User: What is the target?

Advisor: It is an ERAP1-like C-terminal domain-containing protein from a Candidatus Bathyarchaeota archaeon, possibly just one domain of it. The site is mostly helical, mixing hydrophobic patches with arginines. All structures and binding effects here are computed, not measured.

User: The target sequence is: MNKNTSPLTRSPTSSRFSIRLLPKVLQTKRDDNSSLLRGIVAARLVLLDDKYAKEASSRFKDIADVEPDMKESVIIGYARSTNDYDGLLDRYKKSTTDENRLRYLEALTSFKKPELIAKTLDFALGGNVKRQDIRNVISYATNNPEAKDVTWQWFKTNIEKLIKIYEGTAQLSGTMRAYVSILGVGHVSEAERLFNEHPIPGADATLERLRIHDRLARVVSTS

The starting 63-residue minibinder is: MDVFEFLEEIEAHYKGDEKFKEIYDEFVKFMKKEPNDPGRSPYMNFYLEQMFKFVKKKEKKEE

Here is the predicted structure of the unmutated complex.
Amino acid sequence: MNKNTSPLTRSPTSSRFSIRLLPKVLQTKRDDNSSLLRGIVAARLVLLDDKYAKEASSRFKDIADVEPDMKESVIIGYARSTNDYDGLLDRYKKSTTDENRLRYLEALTSFKKPELIAKTLDFALGGNVKRQDIRNVISYATNNPEAKDVTWQWFKTNIEKLIKIYEGTAQLSGTMRAYVSILGVGHVSEAERLFNEHPIPGADATLERLRIHDRLARVVSTS
Amino acid sequence: MDVFEFLEEIEAHYKGDEKFKEIYDEFVKFMKKEPNDPGRSPYMNFYLEQMFKFVKKKEKKEE
Repeated sequence: MNKNTSPLTRSPTSSRFSIRLLPKVLQTKRDDNSSLLRGIVAARLVLLDDKYAKEASSRFKDIADVEPDMKESVIIGYARSTNDYDGLLDRYKKSTTDENRLRYLEALTSFKKPELIAKTLDFALGGNVKRQDIRNVISYATNNPEAKDVTWQWFKTNIEKLIKIYEGTAQLSGTMRAYVSILGVGHVSEAERLFNEHPIPGADATLERLRIHDRLARVVSTS
Repeated sequence: MDVFEFLEEIEAHYKGDEKFKEIYDEFVKFMKKEPNDPGRSPYMNFYLEQMFKFVKKKEKKEE
């Protein structure tokens, strides 16, 4: 018979681990949770581990052949390893699907050089992207450890413009909550002052979440 | 470290370290709260980052 253990041998991202790492929200993707989980975790690991980023980057030359769930991590790995702003901007501008457009927009926030991150943030706010994409750019930049300080300074500088863009929409409180509760880690007093000066709906809840995140980051740093 | 190794480290530390368990439990709690919020991705990424830093710090101490 056989290599009978072959069909029963777990893959590295198989069912044993995927259920434990899939928050309830990910359970709605029923068809291939292990492959989806691998892709989600890879896209985060590539921002945190330079060796992994370099390995992912090596597949970029053959990006068309990369499986869909791994395209994000390969593209981010390329950005992080090369800082190729002009090449990735060109790919962003030439994208014909929403999926690729957003992948390359994310890549443009994934550089190791903060000055390139600042360049992307200014590009987005300068009328070069859709309103929806401005929110995505900030969210993507928030994910990149190398981008957090420059994005926080940019956010503070542009908060009035951002409020004006989203005023009268449900996105105002939700967008501000997500960004500040993470970007503000290590800057709690600054975030408190910022919301005193620029009142928005949901500021108290945002500051509460920020304080939780700031405490967790301290647990990690003192452990 | 690859994806599978990171997932194994998360599970091992969850079982064996009360500080790590606190981080992971807060991650699960928060991710259940607003499952379709467009801002959810940055929260997931923050918690994965904290868990990664915890794991890497423990590796250094064991050397």

Judge the binder's H13A and Y43T variant: does predicted binding drop?

Advisor: No, it climbs, and this candidate becomes the incumbent. Position 13, in helix 1, makes no steady contact either way. In helix 3, Y43 packs against target A178, I182 and H213 and hydrogen-bonds to A178's backbone; threonine only grazes the latter two. Binder D37 gains a salt bridge to target R177. The smaller residue may let neighbors settle, though neither replacement is tested alone.

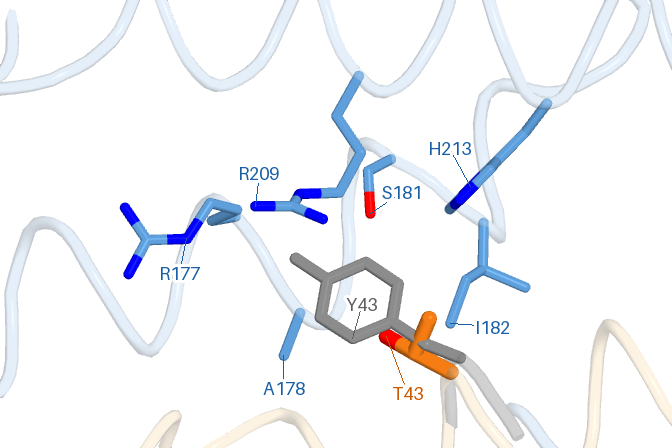
Y43T near target A178, I182 and H213, with the old side chain gray, the new orange and target residues blue. Dashes in these pictures mark polar contacts in a single prediction; some don't hold up in repeat predictions, and the text doesn't count them.

User: Would E8A with P38A strengthen the grip?

Advisor: No, the predicted grip weakens. Position 8 makes no steady contact, but loop residue P38 rests on target G174. Alanine loses that contact and the pose shifts, perhaps because proline also stiffens the loop.

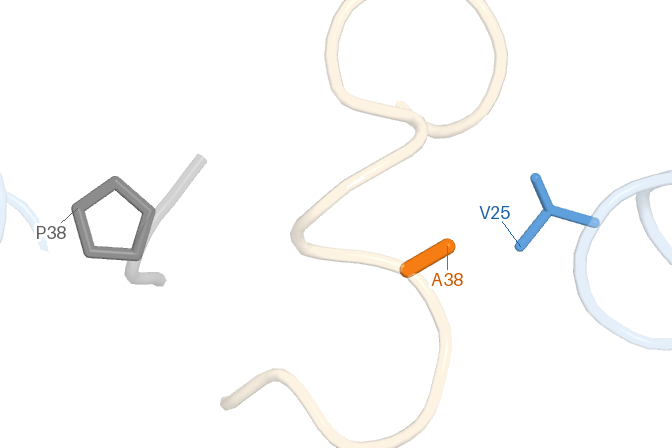
P38A with target V25, the old binder overlaid on the new pose.

User: How does E8I with F52D compare with the incumbent?

Advisor: Its predicted affinity falls far short. Position 8 still lacks contacts. F52, in helix 3, packs against target L45, L48 and D49; aspartate loses that packing and the binder moves. A charge probably suits this leucine patch poorly, especially beside another aspartate.

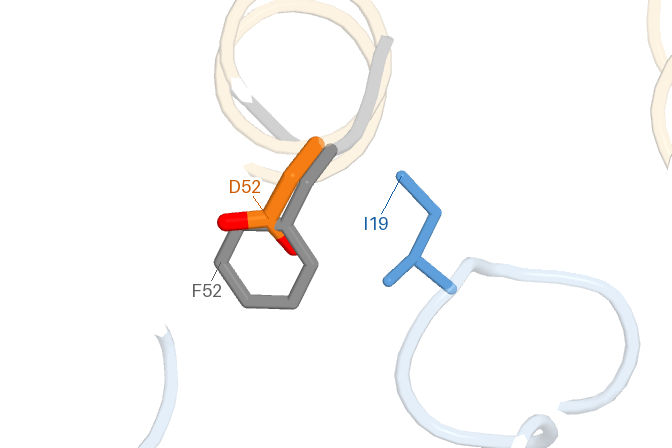
F52D with target I19, the old binder overlaid on the new pose.

User: Is binding worse or better with F6M and E26R?

Advisor: Neither; the prediction barely changes, so the incumbent stays. In a shifted pose, M6 keeps target V41 but loses L45. In helix 2, R26 packs on target I212 and L216 as glutamate does, though near the like-charged R215. New contacts elsewhere may compensate.

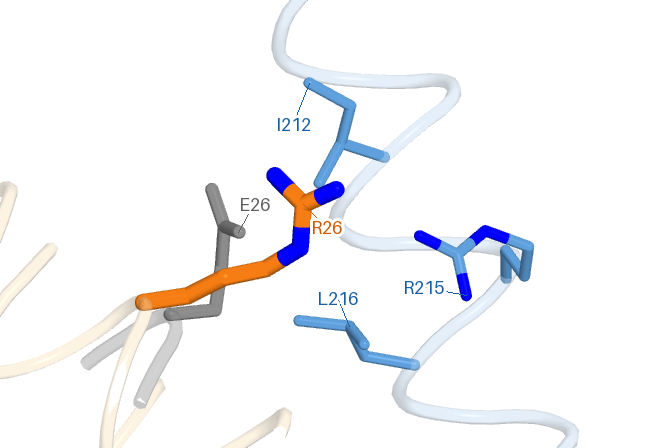
E26R with target I212, R215 and L216.

User: Judge F6L with N45Y: does binding drop?

Advisor: Yes, it is predicted to drop. Binder position 6 trades target V41 and L45 for L37 as the pose changes. Y45 still lies against target R44 and N143 but lacks asparagine's hydrogen bonds to them, a plausible cost.

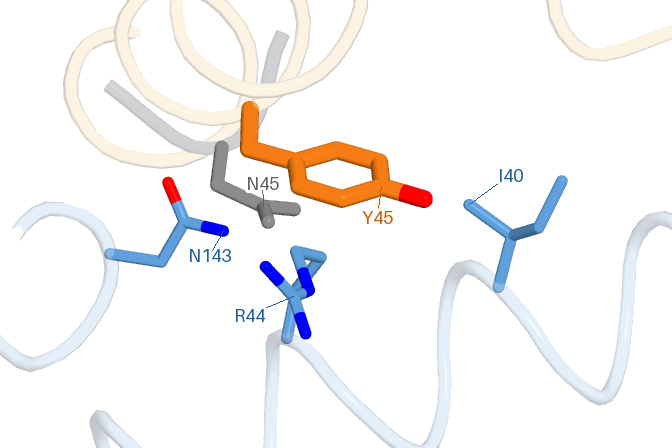
N45Y with target I40, R44 and N143.

User: Would L7F with Q50N strengthen the grip?

Advisor: No, the modelled grip weakens. F7 adds target S18 and V41 to leucine's contact with L22, while position 50 moves from target A217 to L216 and V220. Binder E22 loses its salt bridge to target R215, which may outweigh the added packing.

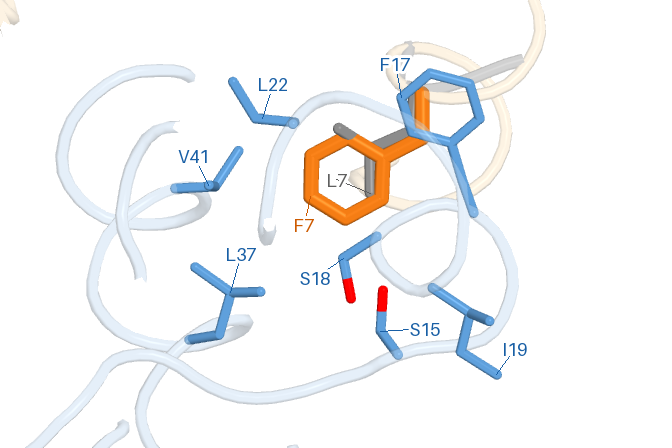
L7F with target S18, L22 and V41.

User: How does R40W with E49L compare?

Advisor: It closely matches the incumbent's predicted affinity and is not kept. W40 packs on target Q27, which arginine only brushes. Binder L49 gives up salt bridges to target R44 and K148 but packs on R44, L48 and N143 in a shifted pose. Packing may offset the lost charge pairing.

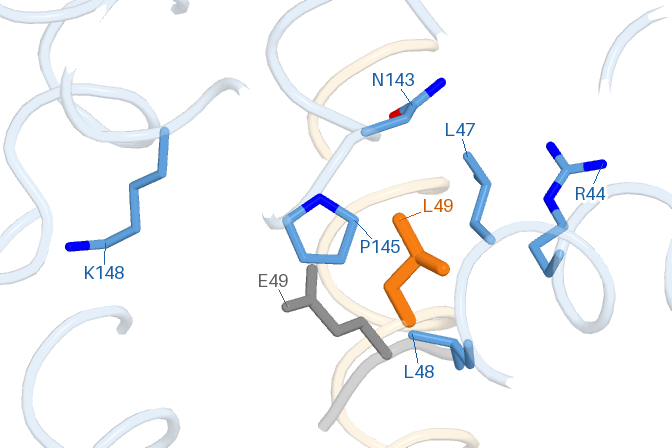
E49L with target R44, L48, N143 and K148.

User: Is binding worse or better with L7Y and L48E?

Advisor: Worse, by prediction. Y7 loses leucine's contact with target L22, and the binder shifts. At binder position 48, packing on target R44 becomes a salt bridge, which apparently cannot rescue the pair.

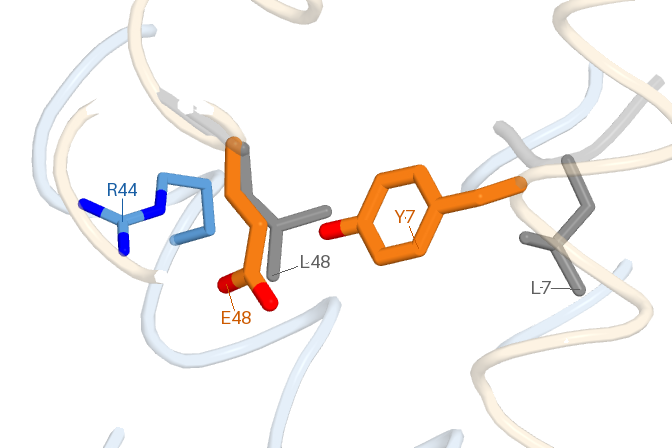
L7Y and L48E with target R44, the old binder overlaid on the new pose.

User: Judge E34H with P42L: does binding drop?

Advisor: No, predicted binding climbs, making this the incumbent. Loop position 34 goes from no steady contact to brushing target R209. In helix 3, P42 only skims the target, whereas leucine packs against its S139, T142 and Y179. That longer hydrophobic reach is the likelier cause, though it is not isolated.

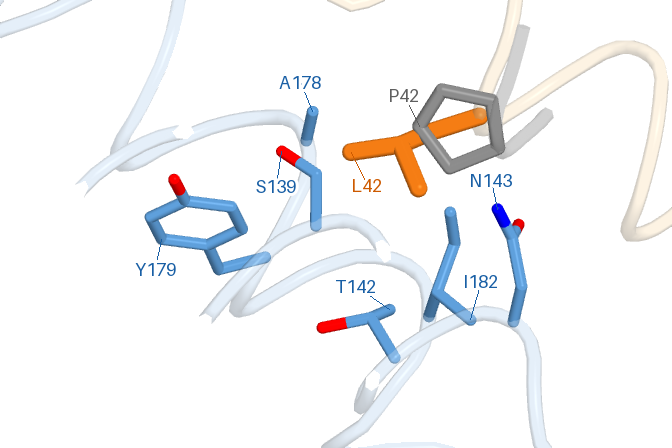
P42L with target S139, T142 and Y179.

User: Would D37E with V55A strengthen the grip?

Advisor: No, the computed grip weakens. Loop residue D37 now only grazes target R177; the longer glutamate pairs with target R209 instead. The pose shifts and binder E26 loses its own bridge to R209, suggesting competition. Position 55 makes no steady contact either way.

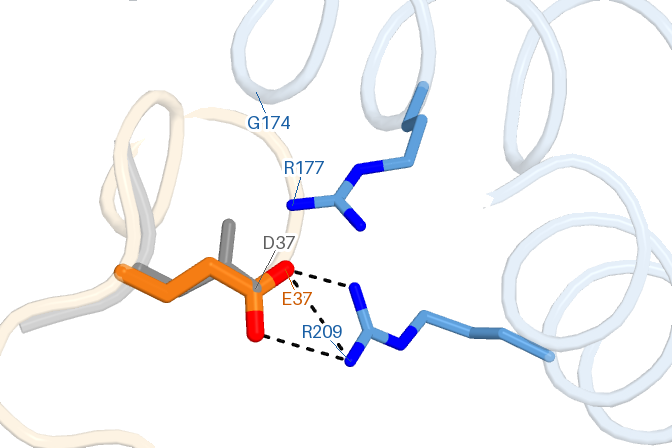
D37E with target G174, R177 and R209.

User: How does I10M with S41E compare?

Advisor: It is predicted to match the incumbent, which stays. I10 brushes target L22, while methionine reaches target F17, to no evident benefit. Neither residue at binder position 41 steadily touches the target.

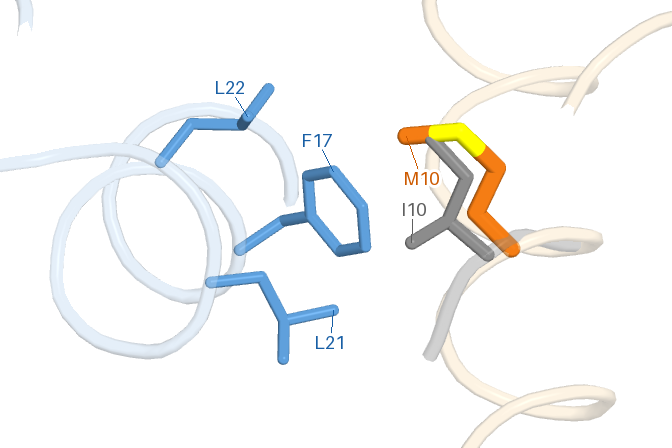
I10M with target F17, L21 and L22.

User: Is binding worse or better with F4M and Q50L?

Advisor: Neither, in the prediction, so they are dropped. M4 loses phenylalanine's contact with target P12, while L50 adds target L216 and V220 to glutamine's contact with A217. Loss and gain may cancel.

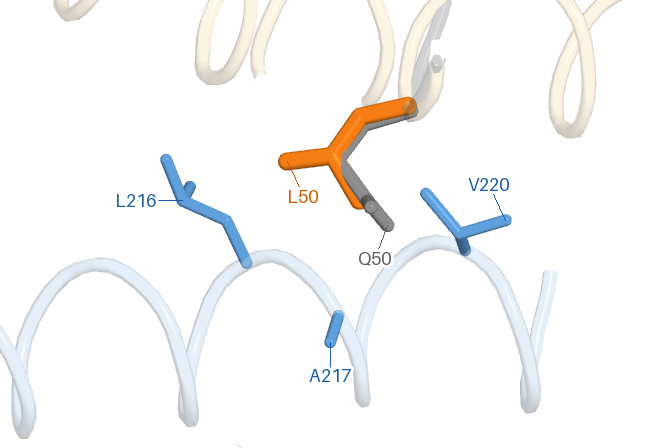
Q50L with target L216, A217 and V220.

User: Judge D2T with F46Y: does binding drop?

Advisor: No, predicted binding holds steady and the incumbent remains. Position 2 skims target L45 and Y52 either way. Y46 keeps phenylalanine's packing on target I182, V185 and H213 and adds a hydrogen bond to H213's backbone. The shared ring seems to matter more than the hydroxyl.

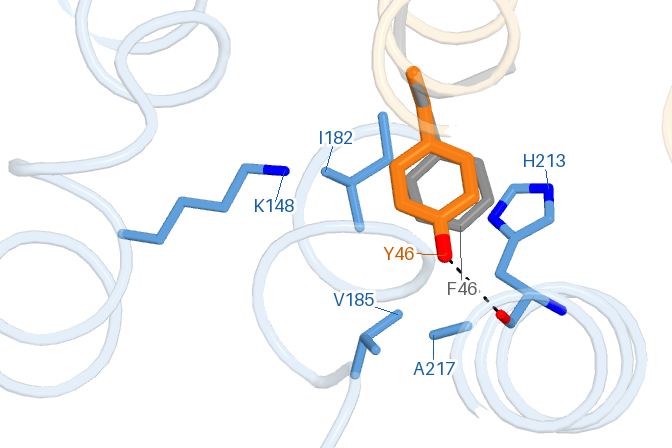
F46Y with target I182, V185 and H213.

User: Would E8D with K53V strengthen the grip?

Advisor: No, expected binding stays roughly level, and neither is kept. D8 loses faint contacts with target R10 and S15, and V53 packs on target V220, which lysine merely brushes. Both positions look peripheral.

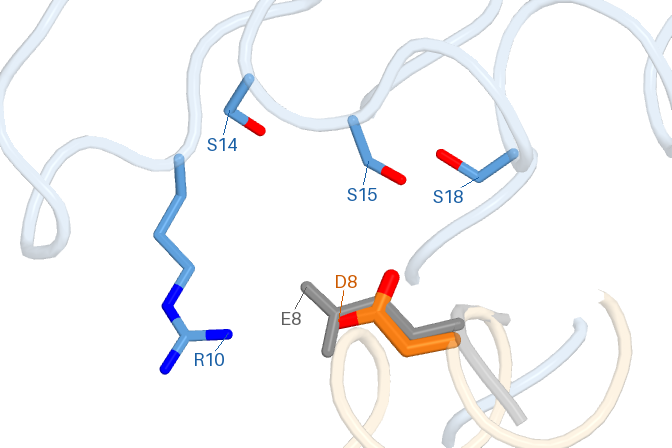
E8D with target R10, S15 and S18.

User: How does E11Q with F27Y compare?

Advisor: It falls short of the incumbent in predicted affinity. Q11 loses glutamate's contact with target S18. As the pose shifts, position 27 leaves target V25 for I212 and H213, and binder E26 switches its bridge from target R209 to R215. The added hydroxyl may disfavor the original hydrophobic seat.

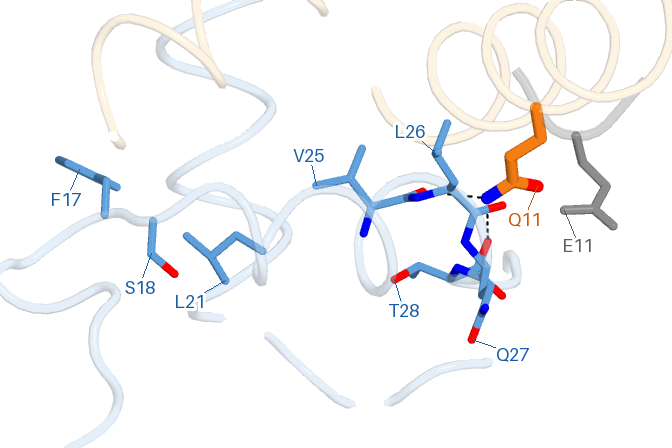
E11Q with target F17, S18 and L21.

User: Is binding worse or better with I23F and E49Q?

Advisor: Far worse, as modelled. F23 packs on target L216, which isoleucine only grazes. Q49 keeps target L48, loses P145 and hydrogen-bonds to N143's backbone. The pose shifts, and binder E22 loses target R215 and L216. The ring may crowd helix 2, but the contacts do not fully explain so large a drop.

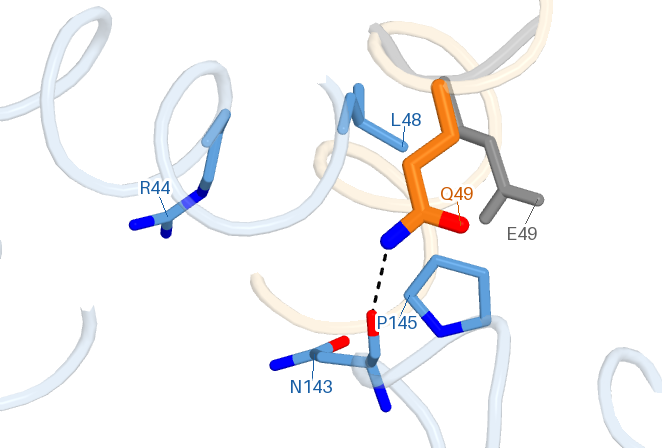
E49Q with target R44, L48, N143 and P145.

User: Which design is best overall?

Advisor: The one carrying H13A, Y43T, E34H and P42L, predicted to bind far better than the start: MDVFEFLEEIEAAYKGDEKFKEIYDEFVKFMKKHPNDPGRSLTMNFYLEQMFKFVKKKEKKEE

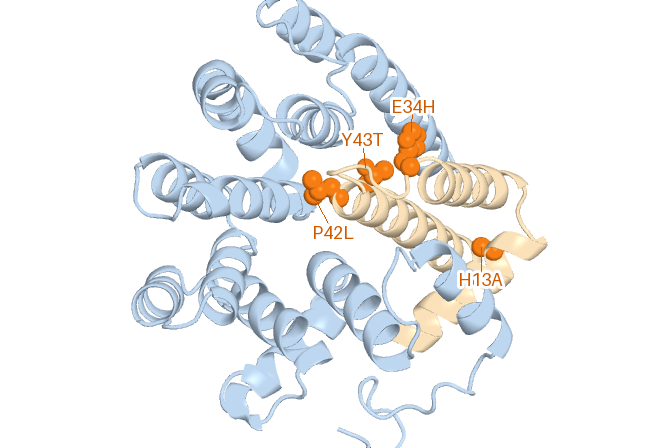
The final complex, target pale blue and binder pale orange, with side chains that differ from the start as orange spheres.

User: What does this target want from a binder?

Advisor: The predictions favor hydrophobic packing with well-placed polar partners, though paired replacements make individual credit uncertain. On helix 3, that means F52 against target L45 and L48, an aromatic at 46 against target I182 and V185, leucine at 42 toward target Y179, a small residue at 43, and N45 hydrogen-bonding to target N143. On helix 1, V3, F6 and L7 cover target V41, L45 and L22. On helix 2, F27 meets target V25, while E22 and E26 pair with target R215 and R209, although 26 appears to tolerate arginine. The loop favors P38.

The predictions argue against a charge at binder position 52, aromatics at 7, 23 or 45, and a longer acid at 37. An added contact often brings no predicted gain, particularly when the binder shifts and gives up others.